# Shaping a helical minibinder against an anti-sigma factor antagonist

The target is an anti-sigma factor antagonist from the bacterial family Pseudonocardiaceae. The site is a surface of helices and neighbouring loops, where hydrophobic side chains lie among serines and charged residues.

Target sequence: MSGSDASASGVSVEERGQVVVLRVVGEVDMSNSDGLRDRGVSLLEGAPTALVVDLSGVTFFASSGIAALAHLRERSAVAGCPPVHVVAGRAVRRSLEVTAMSTLLPLHDSVDDAVRAVAEPGS

Starting binder, 66 residues: PTLAELKKMERRLEQNIVWVLRQIKETKEDGGISEGVRRVRLDIYYRALAALRENLAETRRQIAAA

Nothing here is measured in a lab: the structures are predicted, and each effect is judged from the computed interface.

The binder's first helix faces target Glu27, Met30, Phe60 and the stretch from Ser63 to Ala67. Its second helix also reaches Ala67, along with target Glu74 and the region from Thr99 to Leu104. Each mutant carries one edit to the binder and is compared with the best design so far.

## The second helix, from target Leu104 to Ser63

The first mutant changes valine 40 to threonine, where the valine only grazes target Arg73 and Leu104. Computed binding goes up sharply, and the edit is kept. Thr40 retains just a light touch on Leu104, so the contacts do not explain the gain. A polar side chain of similar size may simply suit the rim of the interface.

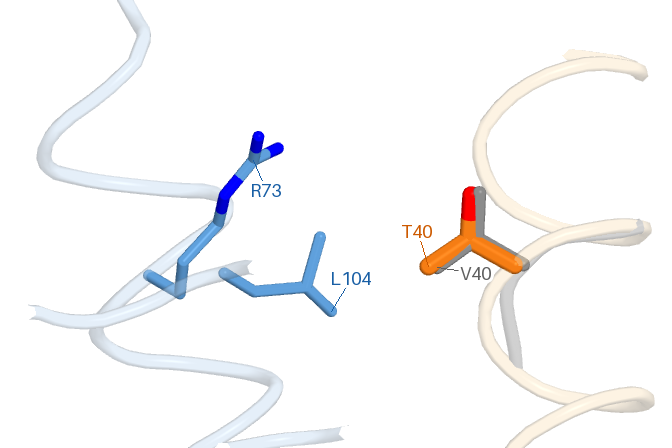
Valine 40 to threonine, with the old side chain in gray, the new one in orange, and target Arg73 and Leu104 in blue. Here and below, any dashes link polar atoms that lie close in one sampled model; some don't hold up in repeat predictions, and the text doesn't count them.

Further along the helix comes leucine 52 to asparagine. The leucine makes marginal contact with target Ser63. Predicted affinity is higher, and this edit also carries forward. Asn52 hydrogen-bonds to Ser63, while binder Asn16 loses its bond to that serine's backbone. An amide is probably a better partner for a serine than a hydrocarbon is.

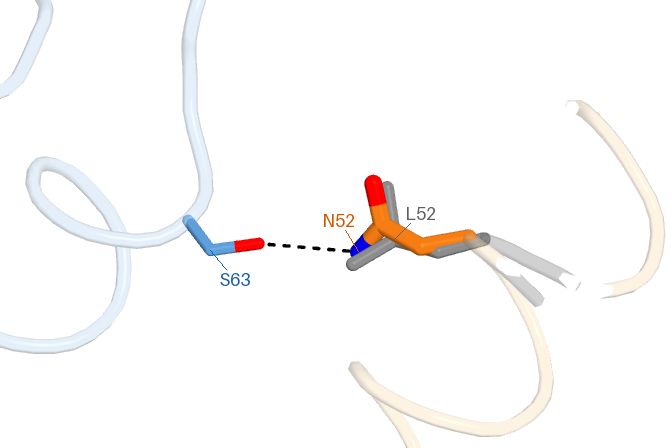
Leucine 52 to asparagine, beside target Ser63.

## The first helix at target Glu27 and Phe60

Changing arginine 12 to isoleucine replaces a residue that forms a salt bridge with target Glu27 and rests against Phe60. The mutant ranks far lower, so arginine stays. Ile12 has no charge to offer Glu27 and scarcely reaches Phe60, and either loss could matter.

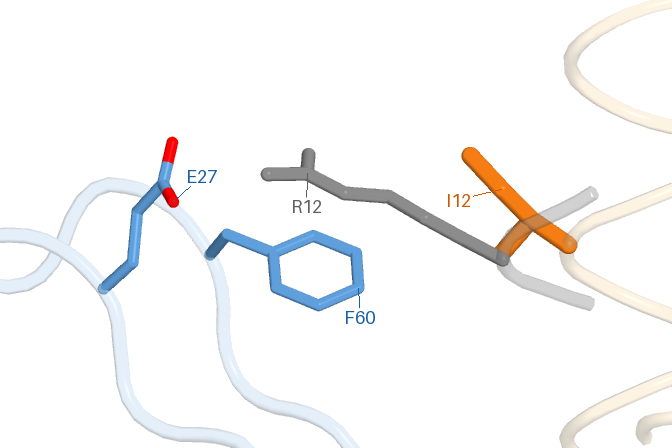
Arginine 12 to isoleucine, with target Glu27 and Phe60.

Arginine 12 to methionine puts a long, flexible side chain by the same two loop residues. Predicted binding is much weaker, and the edit is dropped. Met12 still lies against target Phe60, which points to the missing salt bridge as the main cost.

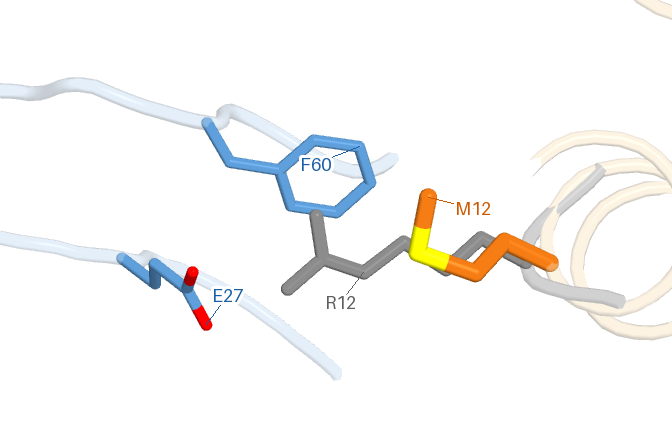
Arginine 12 to methionine, with target Glu27 and Phe60.

## The second helix around target Ala100

The next edit is aspartate 43 to serine, at a position with no lasting contact with the target. Computed binding is essentially unchanged, and the best design so far keeps Asp43. The serine finds no steady partner either, which probably explains the indifference. Elsewhere, binder Asn16 settles against target Ala62 without evident benefit.

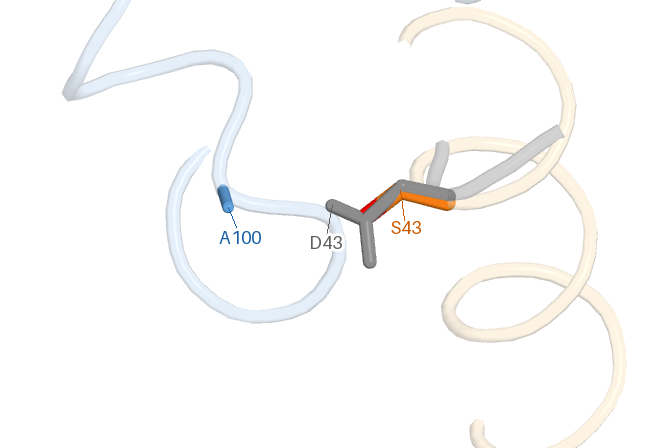
Aspartate 43 to serine, with target Ala100.

Next door, isoleucine 44 to asparagine alters a side chain nestled against target Met101 and Leu104. The modelled interaction gets far weaker, and Ile44 is retained. The mutant cannot be placed on the target with confidence. A likely reason is that an amide sheds water to enter this hydrophobic patch and gets no hydrogen bonds in return.

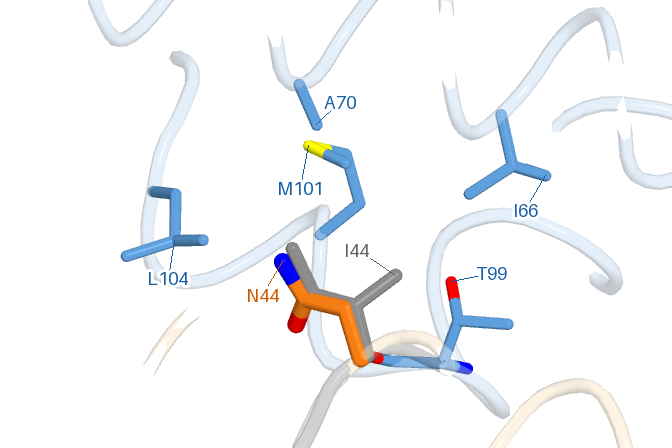
Isoleucine 44 to asparagine, overlaid on the earlier design's pose, with target Ile66, Ala70, Thr99, Met101 and Leu104.

One turn on, the edit is arginine 47 to phenylalanine. The arginine lies along target Thr99 and Ala100. Predicted affinity is much lower, so Arg47 remains. No reliable binding arrangement emerges for the mutant. Arginine can pack through its long, flexible stem, and a rigid ring may be unable to follow the same surface.

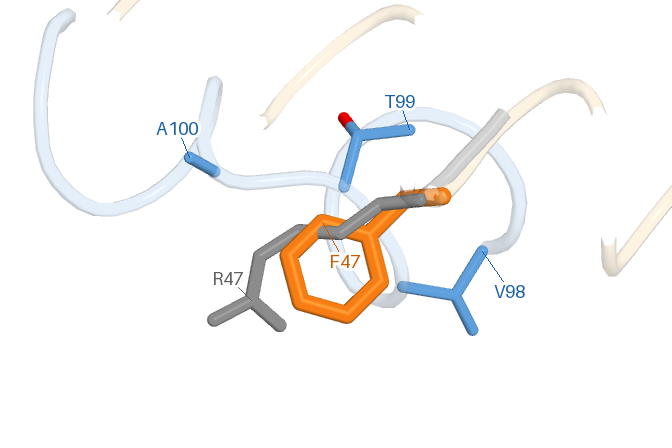
Arginine 47 to phenylalanine, with target Val98, Thr99 and Ala100.

## Both helices at target Ser63

Asparagine 52 to tyrosine exchanges the amide that bonds to target Ser63 for a ring bearing a hydroxyl. Computed binding goes down steeply, and the asparagine stays. Yet Tyr52 presses against Ser63 and bonds to its backbone, while binder Asn16 gains hydrogen bonds to Ser63 and contact with target Ala62. These contacts do not account for the drop, though the ring may be too bulky here.

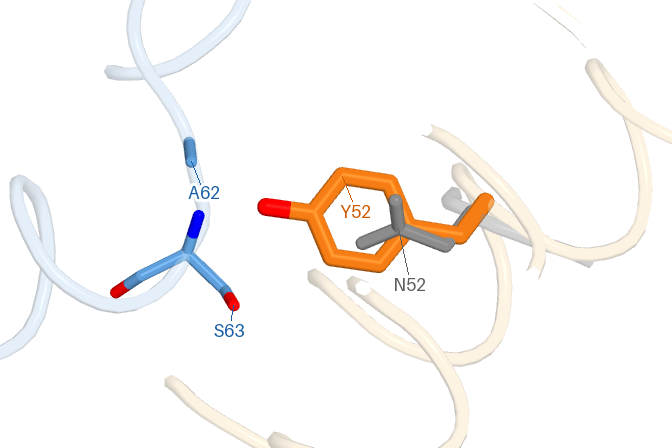
Asparagine 52 to tyrosine, with target Ala62 and Ser63.

On the first helix, asparagine 16 to tyrosine enlarges a residue that currently just brushes target Phe60, Ala62 and Ser63. This mutant ranks far lower and is set aside. Its position on the target is uncertain, so new contacts cannot be read. There may be too little room for a ring so near the target's backbone.

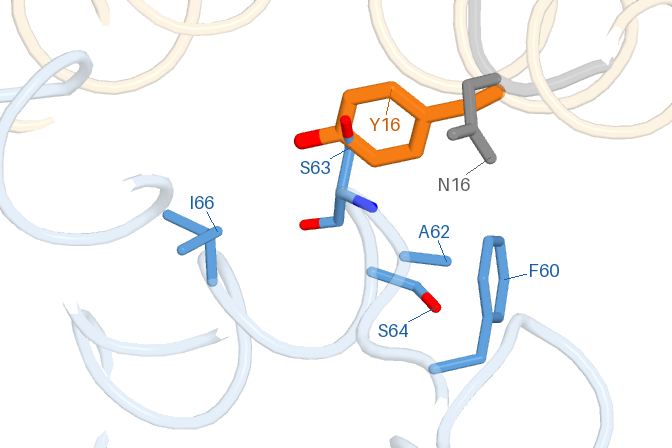
Asparagine 16 to tyrosine, overlaid on the earlier design's pose, with target Phe60, Ala62, Ser63, Ser64 and Ile66.

## The second helix at target Thr99

Arginine 47 to proline returns to the side chain that covers target Thr99 and Ala100. Predicted binding is far weaker, and the edit is discarded. Pro47 keeps the contact with Thr99 but loses Ala100. Like phenylalanine, it lacks arginine's flexible reach and charge, and it may also distort the helix because its backbone cannot donate a hydrogen bond.

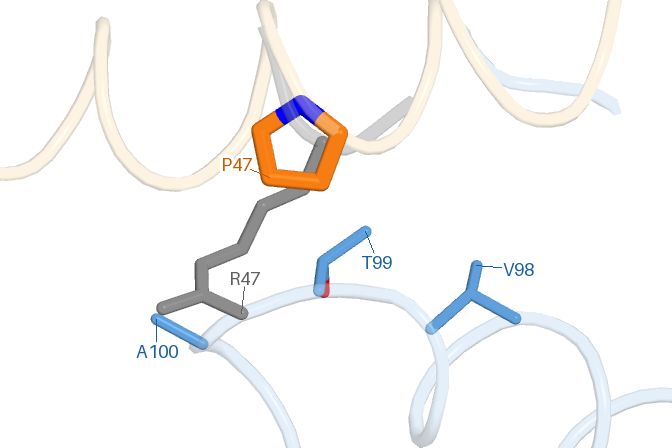
Arginine 47 to proline, with target Val98, Thr99 and Ala100.

## The surface spanning target Glu27, Met30 and Ser63

Tryptophan 19 to phenylalanine changes a first-helix residue that sits against target Met30, Ser63, Ser64 and Ala67. The modelled interaction gets much stronger, and this mutant becomes the best design so far. Phe19 keeps all those partners. Binder Asn16 now packs against Ser63 and regains its bond to that backbone, and binder Ala51 meets target Val98. The smaller ring plausibly lets both helices seat more closely.

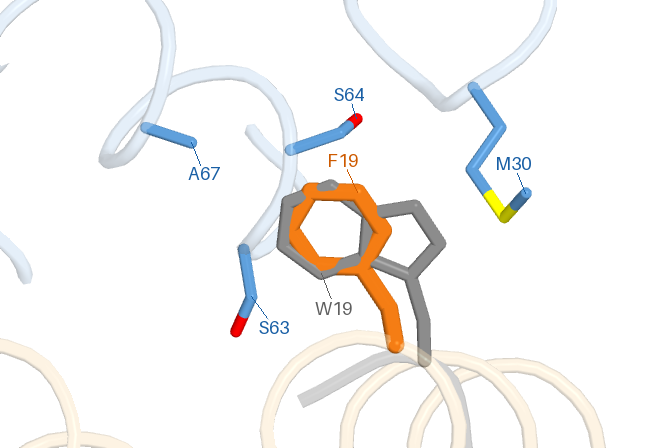
Tryptophan 19 to phenylalanine, with target Met30, Ser63, Ser64 and Ala67.

Arginine 12 to glutamate reverses the charge of the residue that pairs with target Glu27 and leans on Phe60. Predicted affinity is far lower, so Arg12 is kept. Glu12 still contacts Phe60, but the salt bridge is gone, and the two glutamates may repel each other.

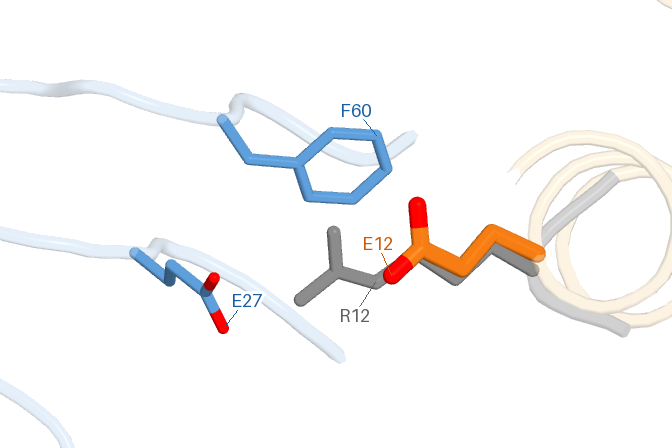
Arginine 12 to glutamate, with target Glu27 and Phe60.

With phenylalanine 19 to leucine, a branched side chain replaces the ring lying on target Met30, Ser63, Ser64 and Ala67. Computed binding goes down by a wide margin, and Phe19 stays. Leu19 holds only Met30 and Ser64. Binder Asn16 loses its packing on Ser63, binder Asn52 its hydrogen bond there, and binder Ala51 its contact with target Val98. Leucine seems to lack the breadth and flat shape that fit this surface.

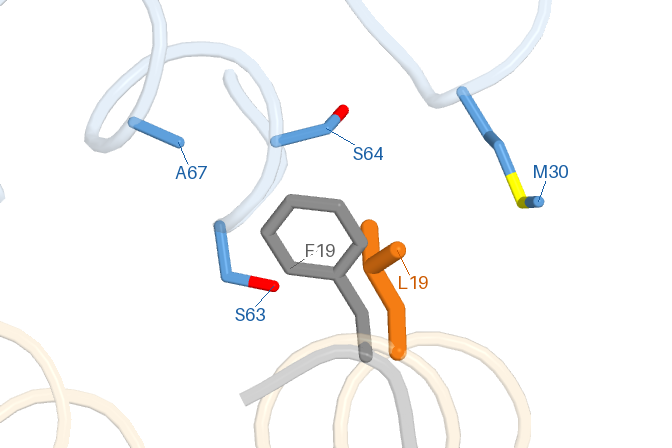
Phenylalanine 19 to leucine, with target Met30, Ser63, Ser64 and Ala67.

Asparagine 52 to leucine puts the starting residue back in place of the amide bonded to target Ser63, now with Phe19 present. The mutant ranks much lower, and Asn52 remains. Leu52 hardly meets Ser63, although binder Asn16 gains a hydrogen bond to it. Taken with the tyrosine result, this suggests that position 52 needs to be both compact and polar.

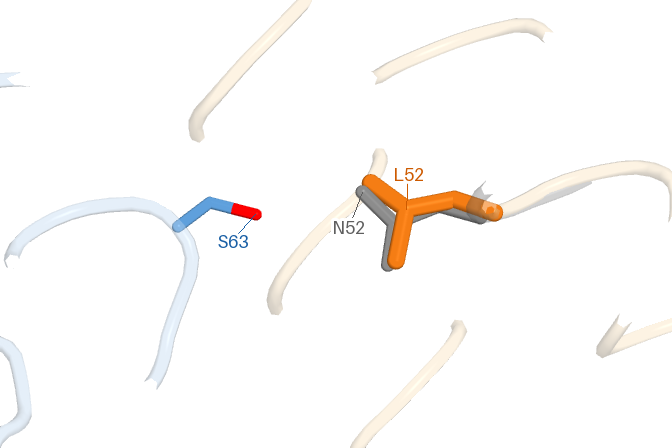
Asparagine 52 to leucine, beside target Ser63.

Arginine 12 to isoleucine is also tried alongside Phe19, again replacing the partner of target Glu27 and Phe60. Predicted binding is much weaker, and the arginine is retained. This time the binder has no dependable placement at all. The better fit at position 19 apparently cannot make up for losing the arginine.

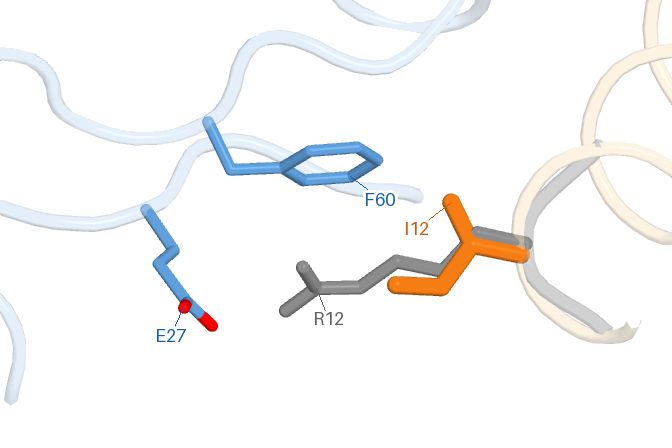
Arginine 12 to isoleucine, overlaid on the earlier design's pose, with target Glu27 and Phe60.

Phenylalanine 19 to arginine swaps the ring against target Met30, Ser63, Ser64 and Ala67 for a long, charged side chain. The modelled interaction gets far weaker, so the edit is dropped. The predicted complex is too uncertain to show new contacts. None of those target residues offers an opposite charge, and arginine probably cannot reproduce the ring's snug packing.

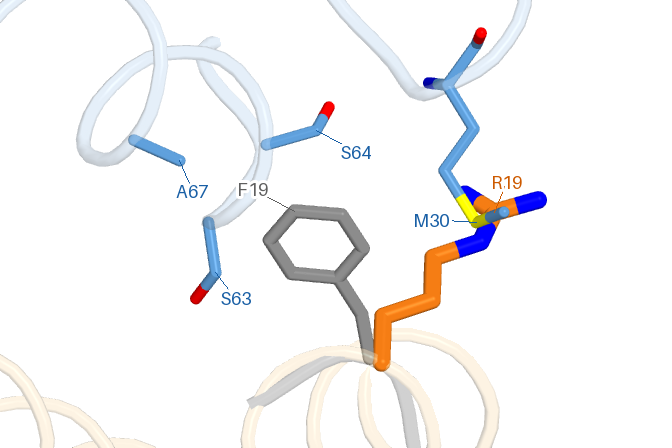
Phenylalanine 19 to arginine, overlaid on the earlier design's pose, with target Met30, Ser63, Ser64 and Ala67.

## The whole interface

The best design overall combines valine 40 to threonine, leucine 52 to asparagine and tryptophan 19 to phenylalanine. It ranks far higher than the start, and its interface is predicted with confidence.

Final binder: PTLAELKKMERRLEQNIVFVLRQIKETKEDGGISEGVRRTRLDIYYRALAANRENLAETRRQIAAA

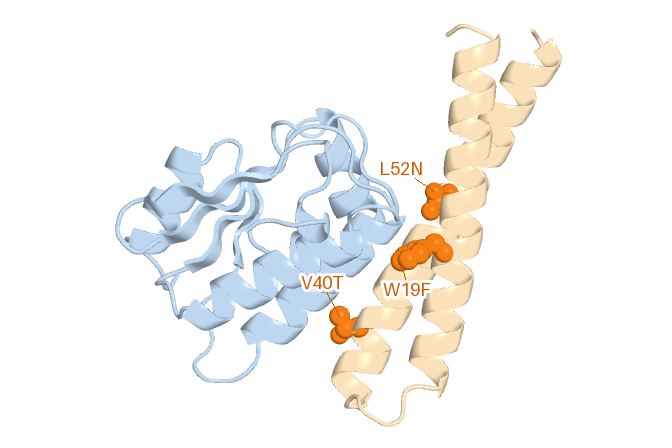
The final complex, with the target in pale blue, the binder in pale orange, and side chains that differ from the start as orange spheres.

On the binder's first helix, the predictions favor arginine at 12 to pair with target Glu27, a small polar residue such as asparagine at 16 by the backbone of target Ser63, and phenylalanine's single ring at 19 over target Met30 and Ala67.

On the second helix, they favor threonine at 40, hydrophobic isoleucine at 44 against target Met101 and Leu104, flexible arginine at 47 along target Thr99 and Ala100, and a compact amide at 52 bonded to target Ser63. Binder Val37 and Arg41 meet target Glu74, the arginine through a salt bridge, while binder Tyr45 and Ala51 rest on target Ala67 and Val98 respectively, but no mutant tests these positions.

The predictions argue against a neutral or acidic residue at 12, tyrosine's bulk at 16 or 52, leucine at 52, a polar amide at 44, and phenylalanine or proline at 47. At 19, they disfavor a larger ring, a smaller aliphatic side chain and a positive charge.